# Reading an Acidic Helical Face: One Nanobody, Changed a Few Residues at a Time

Begin with a single aspartate on a helix of the target. It sits near a second aspartate, and the starting binder reached both with one arginine. The target is a nucleotide modification associated domain-containing protein from Bacillota, and the binder is a nanobody.

Target sequence: MNKLDRFIDLTDEMRGIYQAKNSDYGDSFGETYKKLGLVSAVTRISDKTNRLQNLCINESKVKDESIRDTLMDLANYAILTIIEMEG

Starting binder sequence: QVQLQESGGGLVQAGGSLRLSCAASGRINYIFKMGWYRQAPGKERELVATINANRYARYADSVRGRFTIARDNAKNTVYLQMNSLNPEDTAVYYCNAYAIDRENGRRAEYWGQGTQVTVSS

The two are predicted to dock like this:
């Protein structure tokens, strides 16, 4: 499977994660952004980046799934930040 | 938490057609890809076709032009129309789906139990 196909699959998965969380918890990202602005989004992004740094230092194979999950969350936060900036 | 149930397999003569169905049930949040794999005796399981939530389909070279994958998102069901069957298509056909597990919000992979397709000469 080529990289374009893998990119398509990953973006479909990202959309699924967003839909599942929004169904269960509502738009908490957007609500916090309205109150605190860009700093709230950057704080969430920074937390994920710090976690990636820690996982890279301590890793076994089990931590590879944690890195993947963290990267998916980070990617979704980046997209959500753009959505709020442009709304 | 997703269960996949295949149907539509059976015995068919060469040149014939079959339509497989696979219905997903259970706690379904978002199924972002479904597909069909097959395994002939003594061979490895191989991809036949996939289809994503936007109905973008991909096919193995050996089935392109003869098989068509389709998806009914409202029913969470995937279909495989198999035309111009030949004996080399004989295999157990497995339904596969990727979904977001509601319990942990992460990707999960699901497999059906398989349905036998036998093509006689």
């Amino acid at each position: 499977m080529n990289k374009l196909d893998r990119f398509i699959d990953l973006t479909d998965e990202m959309r699924g994660i967003y839909q599942a969380k929004n169904s269960d918890y509502g738009d908490s990202f957007g609500e916090t952004y309205k109150k605190l602005g860009l700093v709230s989004a950057v704080t969430r992004i920074s937390d994920k980046t710090n976690r990636l740094q820690n996982l890279c230092i301590n890793e076994s194979k089990v931590k590879d799934e944690s890195i993947r999950d963290t990267l998916m969350d980070l990617a979704n936060y980046a997209i959500l930040t753009i959505i709020e900036m442009e709304g | 938490q997703v269960q996949l149930q295949e149907s539509g397999g059976g015995l068919v003569q060469a040149g014939g057609s079959l339509r497989l169905s696979c219905a997903a049930s259970g706690r379904i949040n978002y199924i972002f890809k479904m597909g069909w794999y097959r395994q002939a005796p003594g061979k490895e399981r191989e991809l036949v076709a996939t289809i994503n939530a936007n109905r973008y389909a991909r096919y193995a070279d050996s089935v392109r032009g003869r098989f068509t994958i389709a998806r009914d998102n409202a029913k969470n069901t995937v279909y495989l129309q198999m035309n111009s069957l030949n004996p080399e298509d004989t295999a157990v056909y497995y339904c596969n789906a990727y979904a977001i597990d509601r319990e942990n919000g992460r990707r999960a992979e699901y497999w059906g139990q398989g349905t036998q397709v036998t093509v006689s000469s």

Counting sequentially along each chain shown, that aspartate is target Asp69, its neighbor is target Asp73, and the arginine is binder Arg106, in CDR3. Much of the rest of the site is acidic too. Binder Lys33 (CDR1) formed a salt bridge with target Asp9, Arg58 (CDR2) with Asp5 and Asp9, and Arg102 (CDR3) with Asp24. Binder Ile100 (CDR3) lay against target Gly16 and Ile17, a small greasy patch among the charges.

The structures and the binding effects described here were all computed; none was measured. Each trial started from the running best, and its mutations were carried forward only if the prediction improved.

## p.Ile100Tyr and p.Arg106Glu

The first trial changed two CDR3 residues: Ile100, on target Gly16 and Ile17, and Arg106, with its salt bridges to Asp69 and Asp73. Applied to this binder, the pair was predicted to be strongly detrimental to binding the target. The model could not place the variant reliably, so no new contacts can be read. A likely factor is that Glu106 put a negative charge where the target already had two. The starting design remained the running best.

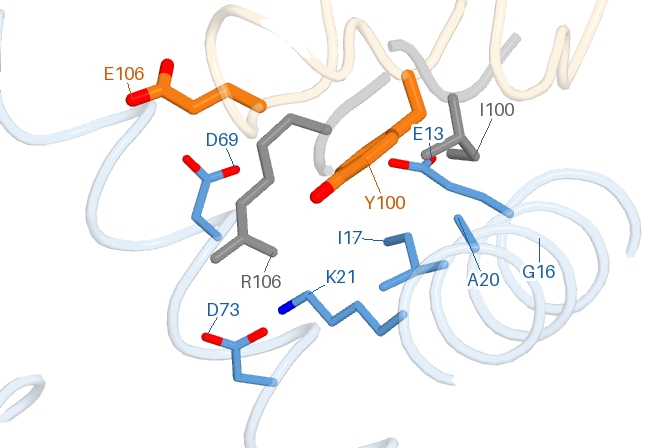
Close-up of p.Ile100Tyr and p.Arg106Glu, with old side chains gray, new ones orange and target residues blue, among them Gly16, Ile17, Asp69 and Asp73. Here and below, any dashes link polar atoms that lie close in one sampled model; a bond that most other predictions lack is treated as absent in the text.

## p.Phe32Ile and p.Gly105Tyr

Phe32, in CDR1, rested against target Asp12 and Glu13. Gly105, in CDR3, only grazed Ile17. Under these two mutations, the interface with the target was predicted to become much stronger. Ile32 kept its predecessor's contacts, while Tyr105 lay across target Ala20, Lys21, Asp24 and Tyr25 and hydrogen-bonded to Asp24. The new aromatic surface probably helped, though the two changes were never separated. Both were carried forward.

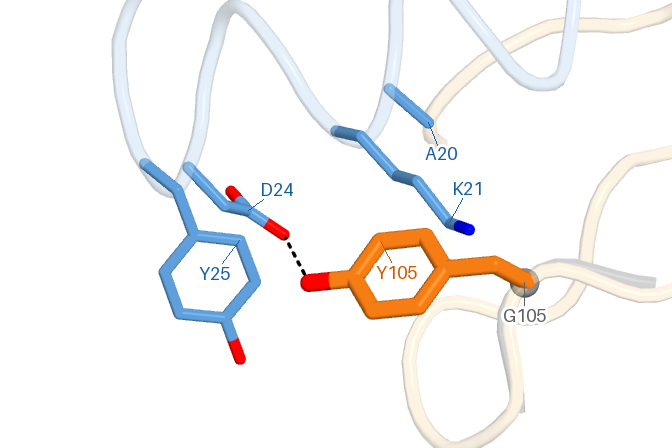
Close-up of p.Gly105Tyr with target Ala20, Lys21, Asp24 and Tyr25.

## p.Ile32Leu, p.Lys33Glu, p.Tyr105Phe and p.Arg106Gly

This trial touched Ile32, on Asp12 and Glu13; Lys33, paired with Asp9; Tyr105, on its new patch; and Arg106, which now also hydrogen-bonded to the backbone of Asp69. In this binder, the four together were predicted to reduce binding greatly. No dependable pose came back. Two positive charges had been lost against an acidic surface, one of them reversed, which is a plausible cause. The running best was unchanged.

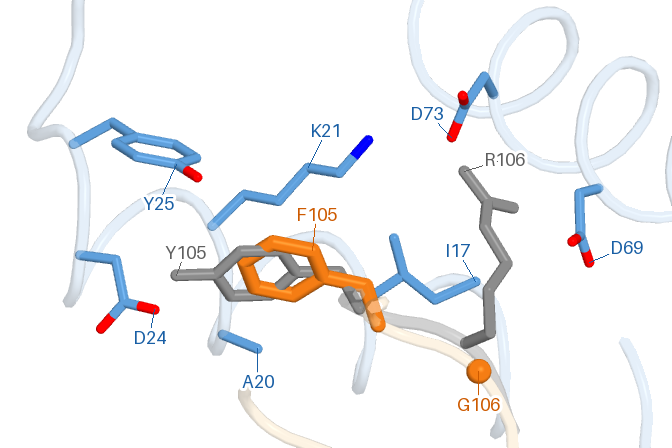
Close-up of p.Tyr105Phe and p.Arg106Gly with target residues including Ala20, Asp24, Asp69 and Asp73.

## p.Asn29Leu, p.Lys33Tyr, p.Ala53Asp and p.Asn54Val

Asn29 (CDR1) sat on target Ala20, and Lys33 held Asp9. In CDR2, Ala53 brushed Arg15, and Asn54 brushed Asp12 and Arg15. Introducing this set was predicted to lower binding to the target. Leu29 stayed on Ala20, but Tyr33 found no lasting partner. Asp53 gained a salt bridge with Arg15 while sitting near the like charge of Asp12, and Val54 merely brushed Arg15. The lost Lys33 salt bridge may have outweighed the one gained. Nothing was carried forward.

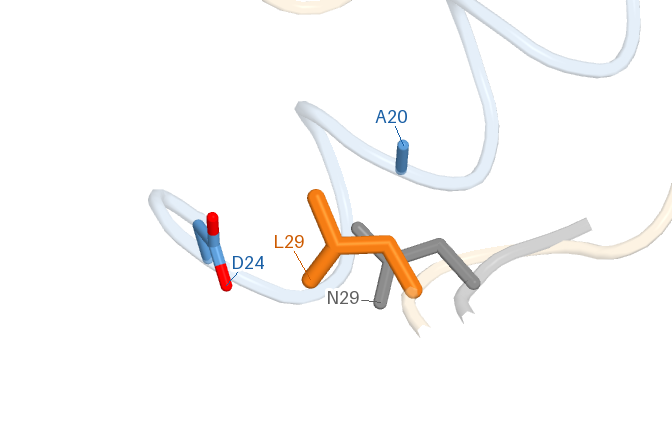
Close-up of p.Asn29Leu with target Ala20 and Asp24.

## p.Tyr56His and p.Ile100His

Tyr56, in CDR2, hydrogen-bonded to target Asp5 and lay on Ile8. Ile100 covered Gly16, Ile17 and now Ala20. Applied to this binder, the two histidines were predicted to be severely detrimental to binding the target. The variant had no pose worth interpreting. Histidine is more polar than isoleucine and so suits a greasy patch less well, which may have contributed. The running best stood.

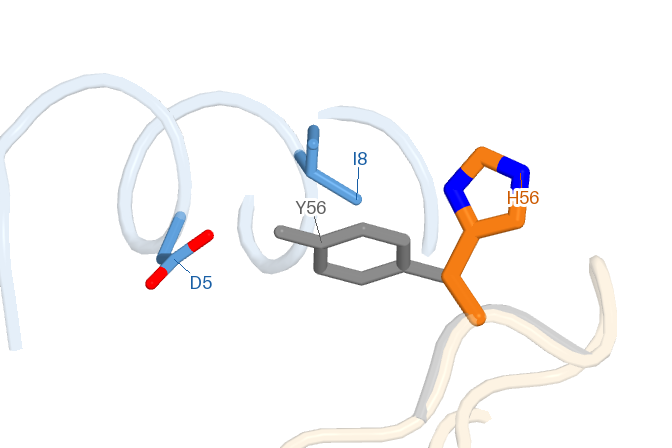
Close-up of p.Tyr56His, the variant laid onto the earlier design's pose, with target Asp5 and Ile8.

## p.Asn52Gln, p.Ala53Leu, p.Tyr56Trp and p.Ile100Ser

Asn52 (CDR2) lay on target Asp12 and hydrogen-bonded to it. Ala53 touched Arg15 lightly, Tyr56 held Asp5 and Ile8, and Ile100 filled its patch. Under these four mutations, the interface was predicted to become far weaker. Again the model offered no trustworthy arrangement. Serine is small and polar, a poor stand-in for isoleucine, but the other three changes may share the blame. All were dropped.

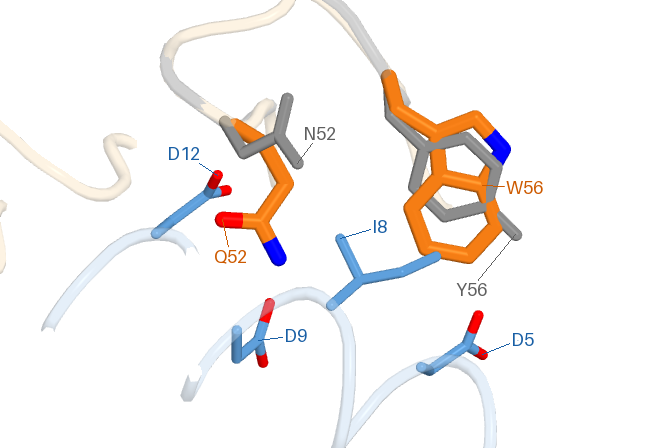
Close-up of p.Asn52Gln and p.Tyr56Trp, the variant laid onto the earlier design's pose, with target Asp5, Ile8, Asp9 and Asp12.

## p.Tyr30Thr, p.Asn54Leu, p.Arg106Leu and p.Arg107Ser

Tyr30 (CDR1) rested on target Gln19, Asn54 made slight contact with Asp12 and Arg15, and Arg106 gripped Asp69 and Asp73. Arg107 (CDR3) lay on Glu13, close to the like charge of Arg68. In this binder, the set was predicted to cut binding sharply. The pose shifted. Leu54 settled on Arg15 and Ser107 stayed on Glu13, but Leu106 kept only contact with Asp69. Leucine has no charge to offer two aspartates, a probable part of the loss. The running best held.

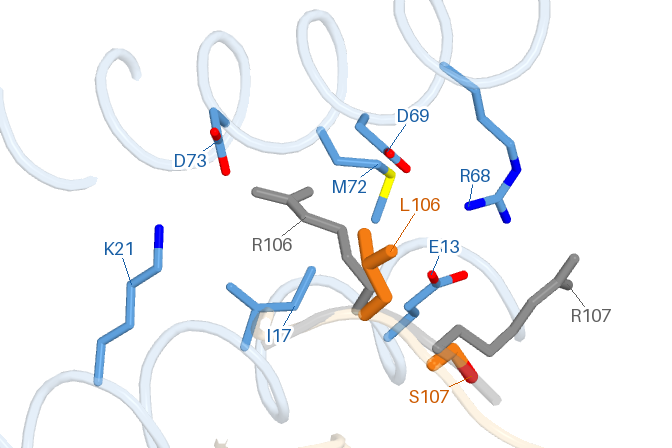
Close-up of p.Arg106Leu and p.Arg107Ser with target residues including Glu13, Arg68, Asp69 and Asp73.

## p.Asn52Pro, p.Ile100Val, p.Tyr105Phe and p.Arg107Trp

The old residues were Asn52 on Asp12, Ile100 on its greasy patch, Tyr105 across Ala20 to Tyr25, and Arg107 on Glu13. Introducing the four replacements was predicted to lower binding to the target by a wide margin. With no reliable pose, the contacts cannot say which one mattered. Proline has no side-chain amide to replace asparagine's, which is one possible factor. None was kept.

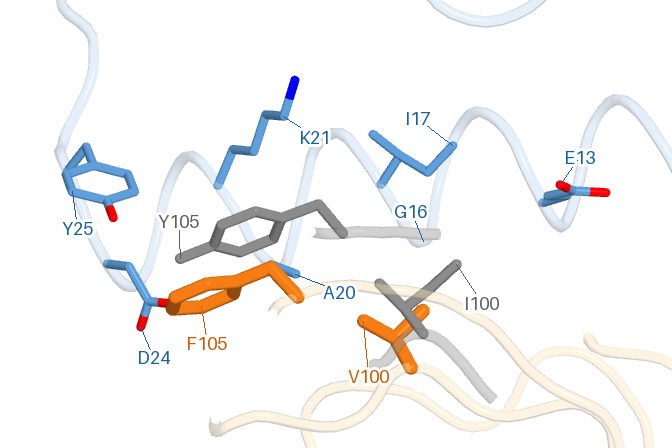
Close-up of p.Tyr105Phe and p.Ile100Val, the variant laid onto the earlier design's pose, with target residues including Gly16, Ile17, Asp24 and Tyr25.

## p.Asn29Tyr, p.Lys33Gln, p.Arg106Lys and p.Arg107His

Asn29 sat on Ala20, Lys33 paired with Asp9, Arg106 with Asp69 and Asp73, and Arg107 lay on Glu13. Applied to this binder, the group was predicted to be highly detrimental to binding the target. The pose was too uncertain to show new contacts. Lys106 kept its positive charge, so charge at that position cannot be the whole story. Uncharged Gln33, which could not keep the salt bridge to Asp9, may have hurt. The running best stayed put.

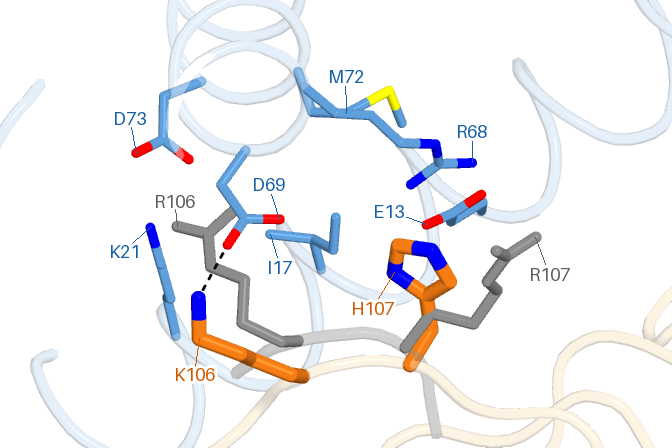
Close-up of p.Arg106Lys and p.Arg107His with target residues including Glu13, Arg68, Asp69 and Asp73.

## p.Ile32Val, p.Asn54Trp, p.Arg102Gly and p.Tyr105Leu

Ile32 lay on Asp12 and Glu13, Asn54 skimmed Asp12 and Arg15, Arg102 paired with Asp24, and Tyr105 both covered and hydrogen-bonded to Asp24. Under these mutations, the interface was predicted to become very much weaker. Val32 kept only Asp12, Trp54 moved onto Arg15, Gly102 touched nothing steadily, and Leu105 lost Asp24. Binder Arg27 and Tyr30 picked up new contacts with Asp24, apparently without making up for the losses. The set was set aside.

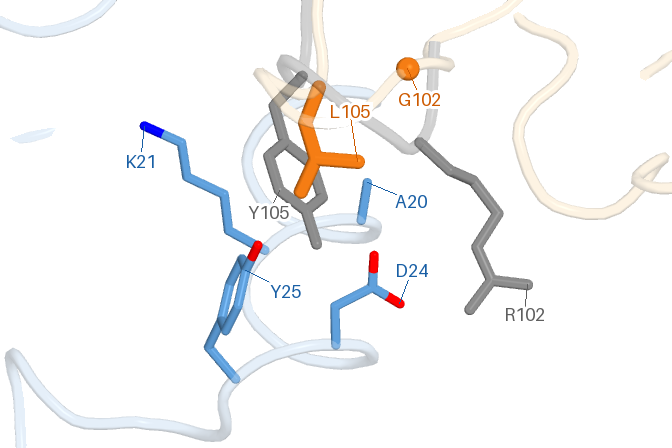
Close-up of p.Tyr105Leu and p.Arg102Gly with target Ala20, Lys21, Asp24 and Tyr25.

## p.Tyr30Asn, p.Asn52Asp, p.Tyr56Phe and p.Arg106Ile

Here Tyr30 left Gln19, Asn52 left Asp12, Tyr56 left Asp5 and Ile8, and Arg106 left its two aspartates. In this binder, the combination was predicted to reduce binding drastically. No firm pose emerged. Isoleucine cannot form a salt bridge, and Asp52 added negative charge near Asp12; either could have contributed. The running best was untouched.

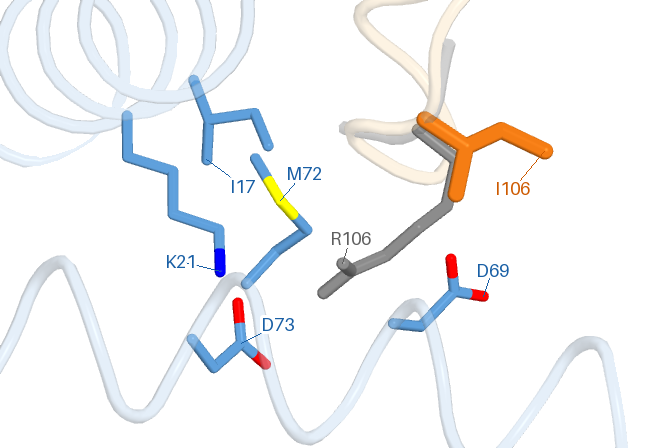
Close-up of p.Arg106Ile with target residues including Lys21, Asp69 and Asp73.

## p.Asn29Ser, p.Tyr56Trp, p.Arg102Lys and p.Tyr105Leu

Asn29 sat on Ala20, Tyr56 on Ile8 with a hydrogen bond to Asp5, Arg102 on Asp24, and Tyr105 on its four-residue patch. Introducing this group was predicted to lower binding to the target heavily. Ser29 hardly met Ala20, Trp56 kept Ile8 but not the hydrogen bond, Lys102 only skimmed Asp24, and Leu105 retained Lys21 alone. Losing the aromatic ring at 105 is a reasonable suspect. Nothing advanced.

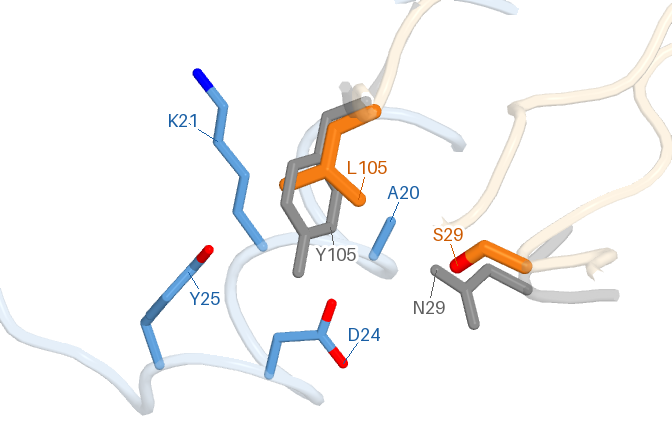
Close-up of p.Tyr105Leu and p.Asn29Ser with target Ala20, Lys21, Asp24 and Tyr25.

## p.Asn29Ser, p.Arg55Gly, p.Arg102Lys and p.Asn104Arg

Asn29 lay on Ala20 and Arg102 held Asp24, while Arg55 (CDR2) and Asn104 (CDR3) had no steady partner on the target. Applied to this binder, these mutations were predicted to be roughly neutral for binding the target. Ser29 let go of Ala20, Lys102 kept the salt bridge with Asp24, and Arg104 just reached Asp69. Lysine and arginine share a positive charge, which may explain the tolerance at 102. With no clear gain, the running best remained.

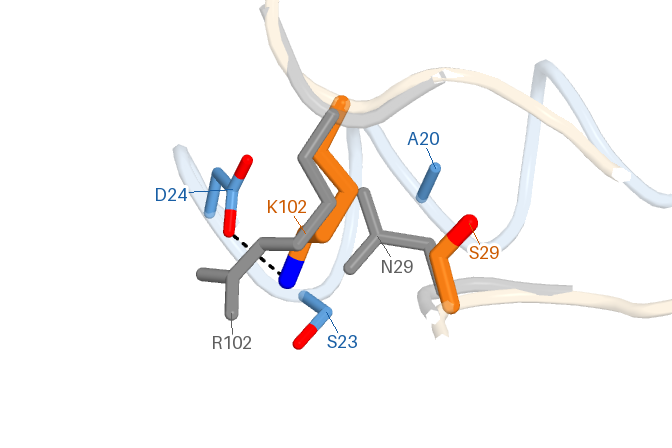
Close-up of p.Arg102Lys and p.Asn29Ser with target Ala20, Ser23 and Asp24.

## p.Asn54Arg and p.Tyr56His

Asn54 grazed Asp12 and Arg15; Tyr56 held Asp5 and Ile8. Under this pair, the interface was predicted to become neither clearly stronger nor clearly weaker. Arg54 formed a salt bridge with Asp12, though near the like charge of Arg15. His56 lost its partners, and neighboring Asn52 let go of Asp12. The new salt bridge may have offset those losses. The running best did not change.

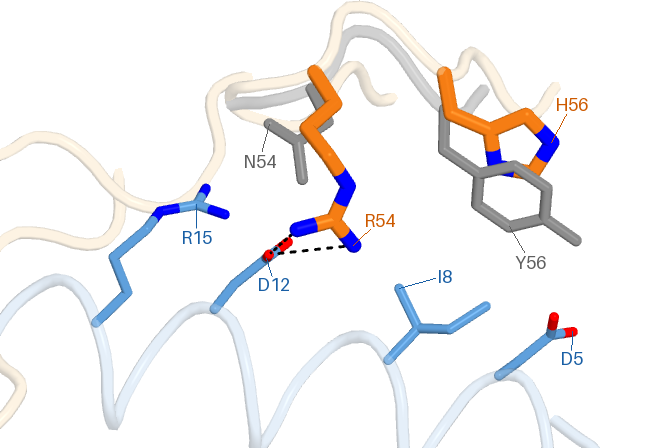
Close-up of p.Asn54Arg and p.Tyr56His with target Asp5, Ile8, Asp12 and Arg15.

## p.Tyr30Val and p.Tyr105Phe

Tyr30 rested on Gln19, and Tyr105 combined broad contact with a hydrogen bond to Asp24. In this binder, the two mutations were predicted to leave binding about the same. Val30 reached Gly16, Gln19 and Ala20, and Phe105 covered the same four residues as tyrosine, without the hydrogen bond. The ring at 105 may therefore matter more than its hydroxyl, unless Val30 masked a cost. Neither was carried forward.

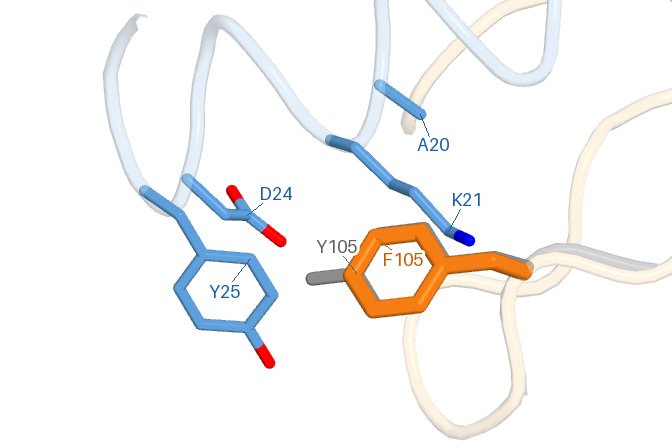
Close-up of p.Tyr105Phe with target Ala20, Lys21, Asp24 and Tyr25.

## p.Asn54Arg, p.Arg55Gly, p.Arg102Lys and p.Glu103Lys

Asn54 touched Asp12 and Arg15 lightly, Arg102 paired with Asp24, and Arg55 and Glu103 (CDR3) had no steady contact. Introducing these four was predicted to raise binding to the target. Lys102 kept Asp24 and added a hydrogen bond to Ser23, which Tyr30 also gained. Arg54 only brushed Asp12; Gly55 and Lys103 stayed free. Exchanging a negative charge for a positive one at 103 may have suited the acidic target, but no single change can be credited. All four joined the running best.

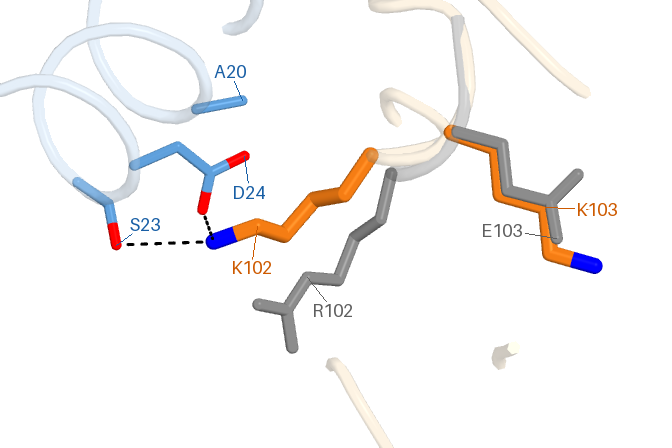
Close-up of p.Arg102Lys and p.Glu103Lys with target Ala20, Ser23 and Asp24.

## p.Arg58His and p.Arg107Asn

Arg58 (CDR2) lay on target Met1 and Asp5 and formed a salt bridge with Asp5. Arg107 rested on Glu13, near Arg68. Applied to this binder, the pair was predicted to be detrimental to binding the target. His58 had no steady contact, whereas Asn107 stayed on Glu13. The missing salt bridge to Asp5 is the likelier cause. The running best was retained.

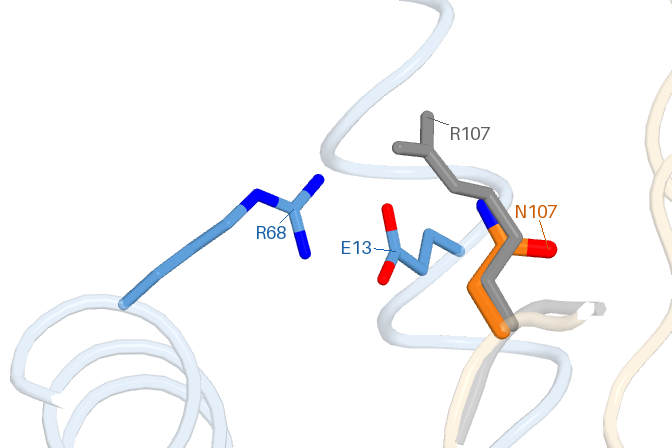
Close-up of p.Arg107Asn with target Glu13 and Arg68.

## p.Tyr30Arg, p.Asn52Trp, p.Arg54Ser and p.Ile100Asn

Tyr30 lay on Gln19 and Ala20 and hydrogen-bonded to Ser23. Asn52 hydrogen-bonded to Asp12, Arg54 brushed it, and Ile100 sat on Gly16 and Ile17. Under these mutations, the interface was predicted to become far weaker, and the binder adopted a different pose. Arg30 paired with Glu65 and Asp69, Trp52 spread over Asp9, Asp12 and Glu13, and Ser54 met Gly16, but Asn100 held nothing. Polar asparagine was probably a poor match for the greasy patch. The set was rejected.

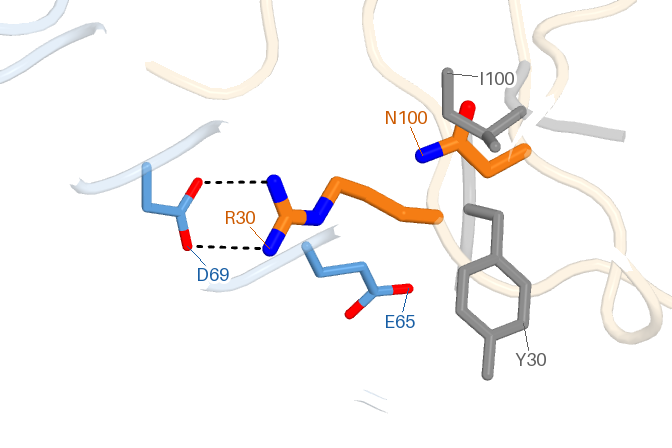
Close-up of p.Tyr30Arg and p.Ile100Asn, the old binder laid onto the new pose, with target Glu65 and Asp69.

## p.Ile32Val, p.Arg54Asn, p.Asp101Pro and p.Lys103Glu

Ile32 rested on Glu13 and Arg54 skimmed Asp12, while Asp101 (CDR3) and Lys103 touched nothing steadily. In this binder, the four were predicted to reduce binding. Val32 stayed on Glu13, Asn54 hydrogen-bonded to Arg15, and Pro101 and Glu103 remained free. Tyr30 swapped Ser23 for Asp12. The contacts do not settle the matter, though the two positive charges removed may have been missed. The running best was kept.

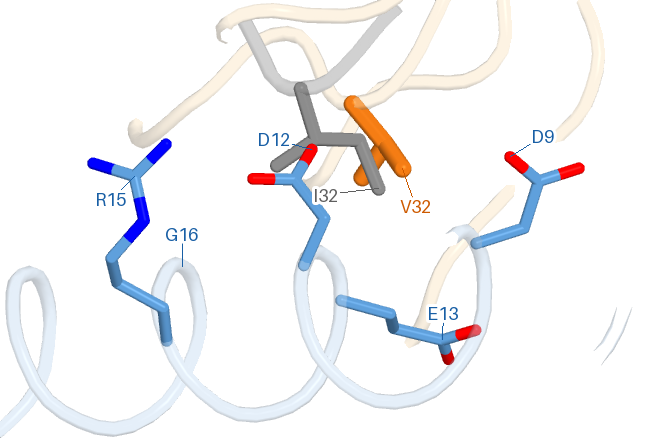
Close-up of p.Ile32Val with target residues including Asp9, Asp12, Glu13 and Arg15.

## The design that remained

The overall best was therefore the binder from the p.Asn54Arg, p.Arg55Gly, p.Arg102Lys and p.Glu103Lys trial, which also carried p.Phe32Ile and p.Gly105Tyr. It was predicted to bind much better than the start, with moderate confidence in its interface.

Final binder sequence: QVQLQESGGGLVQAGGSLRLSCAASGRINYIIKMGWYRQAPGKERELVATINARGYARYADSVRGRFTIARDNAKNTVYLQMNSLNPEDTAVYYCNAYAIDKKNYRRAEYWGQGTQVTVSS

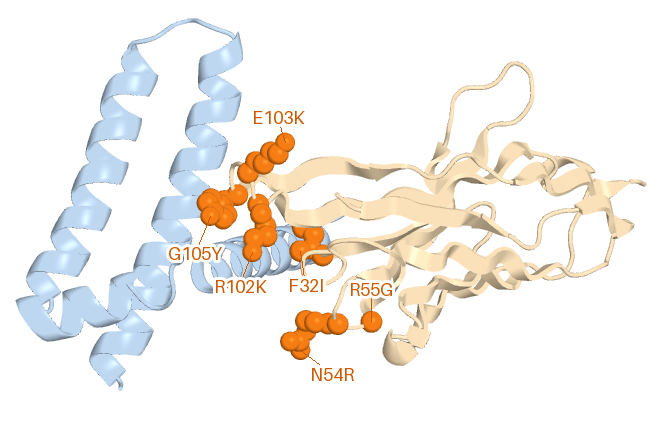
The whole final complex, target pale blue and binder pale orange, with the side chains that differ from the start as orange spheres.

## What this target wants from a binder

The predictions favored positive side chains facing the target's acids. Arg106 served Asp69 and Asp73, and every set that replaced it, even with lysine, was predicted to be far weaker. Lys33 for Asp9 and Arg58 for Asp5 also looked worth keeping. At 102, arginine or lysine could hold Asp24, but lysine did not rescue a set that also lost Tyr105.

Position 105 favored an aromatic ring over Ala20, Lys21, Asp24 and Tyr25. Phenylalanine was tolerated once, beside Val30, while both sets with leucine fell far behind. Position 100 favored isoleucine on Gly16 and Ile17; tyrosine, histidine, serine, valine and asparagine all appeared in much weaker sets. Asn52 looked worth keeping too, although its contact with Asp12 was lost once without a clear predicted cost.

Positions 29, 30 and 56 each accepted a change in some roughly neutral set, so they seem more forgiving. What to avoid is new negative charge facing the acids, and polar replacements on the greasy patch. Since every trial changed several residues at once, these remain preferences of the model, not proven rules for single positions.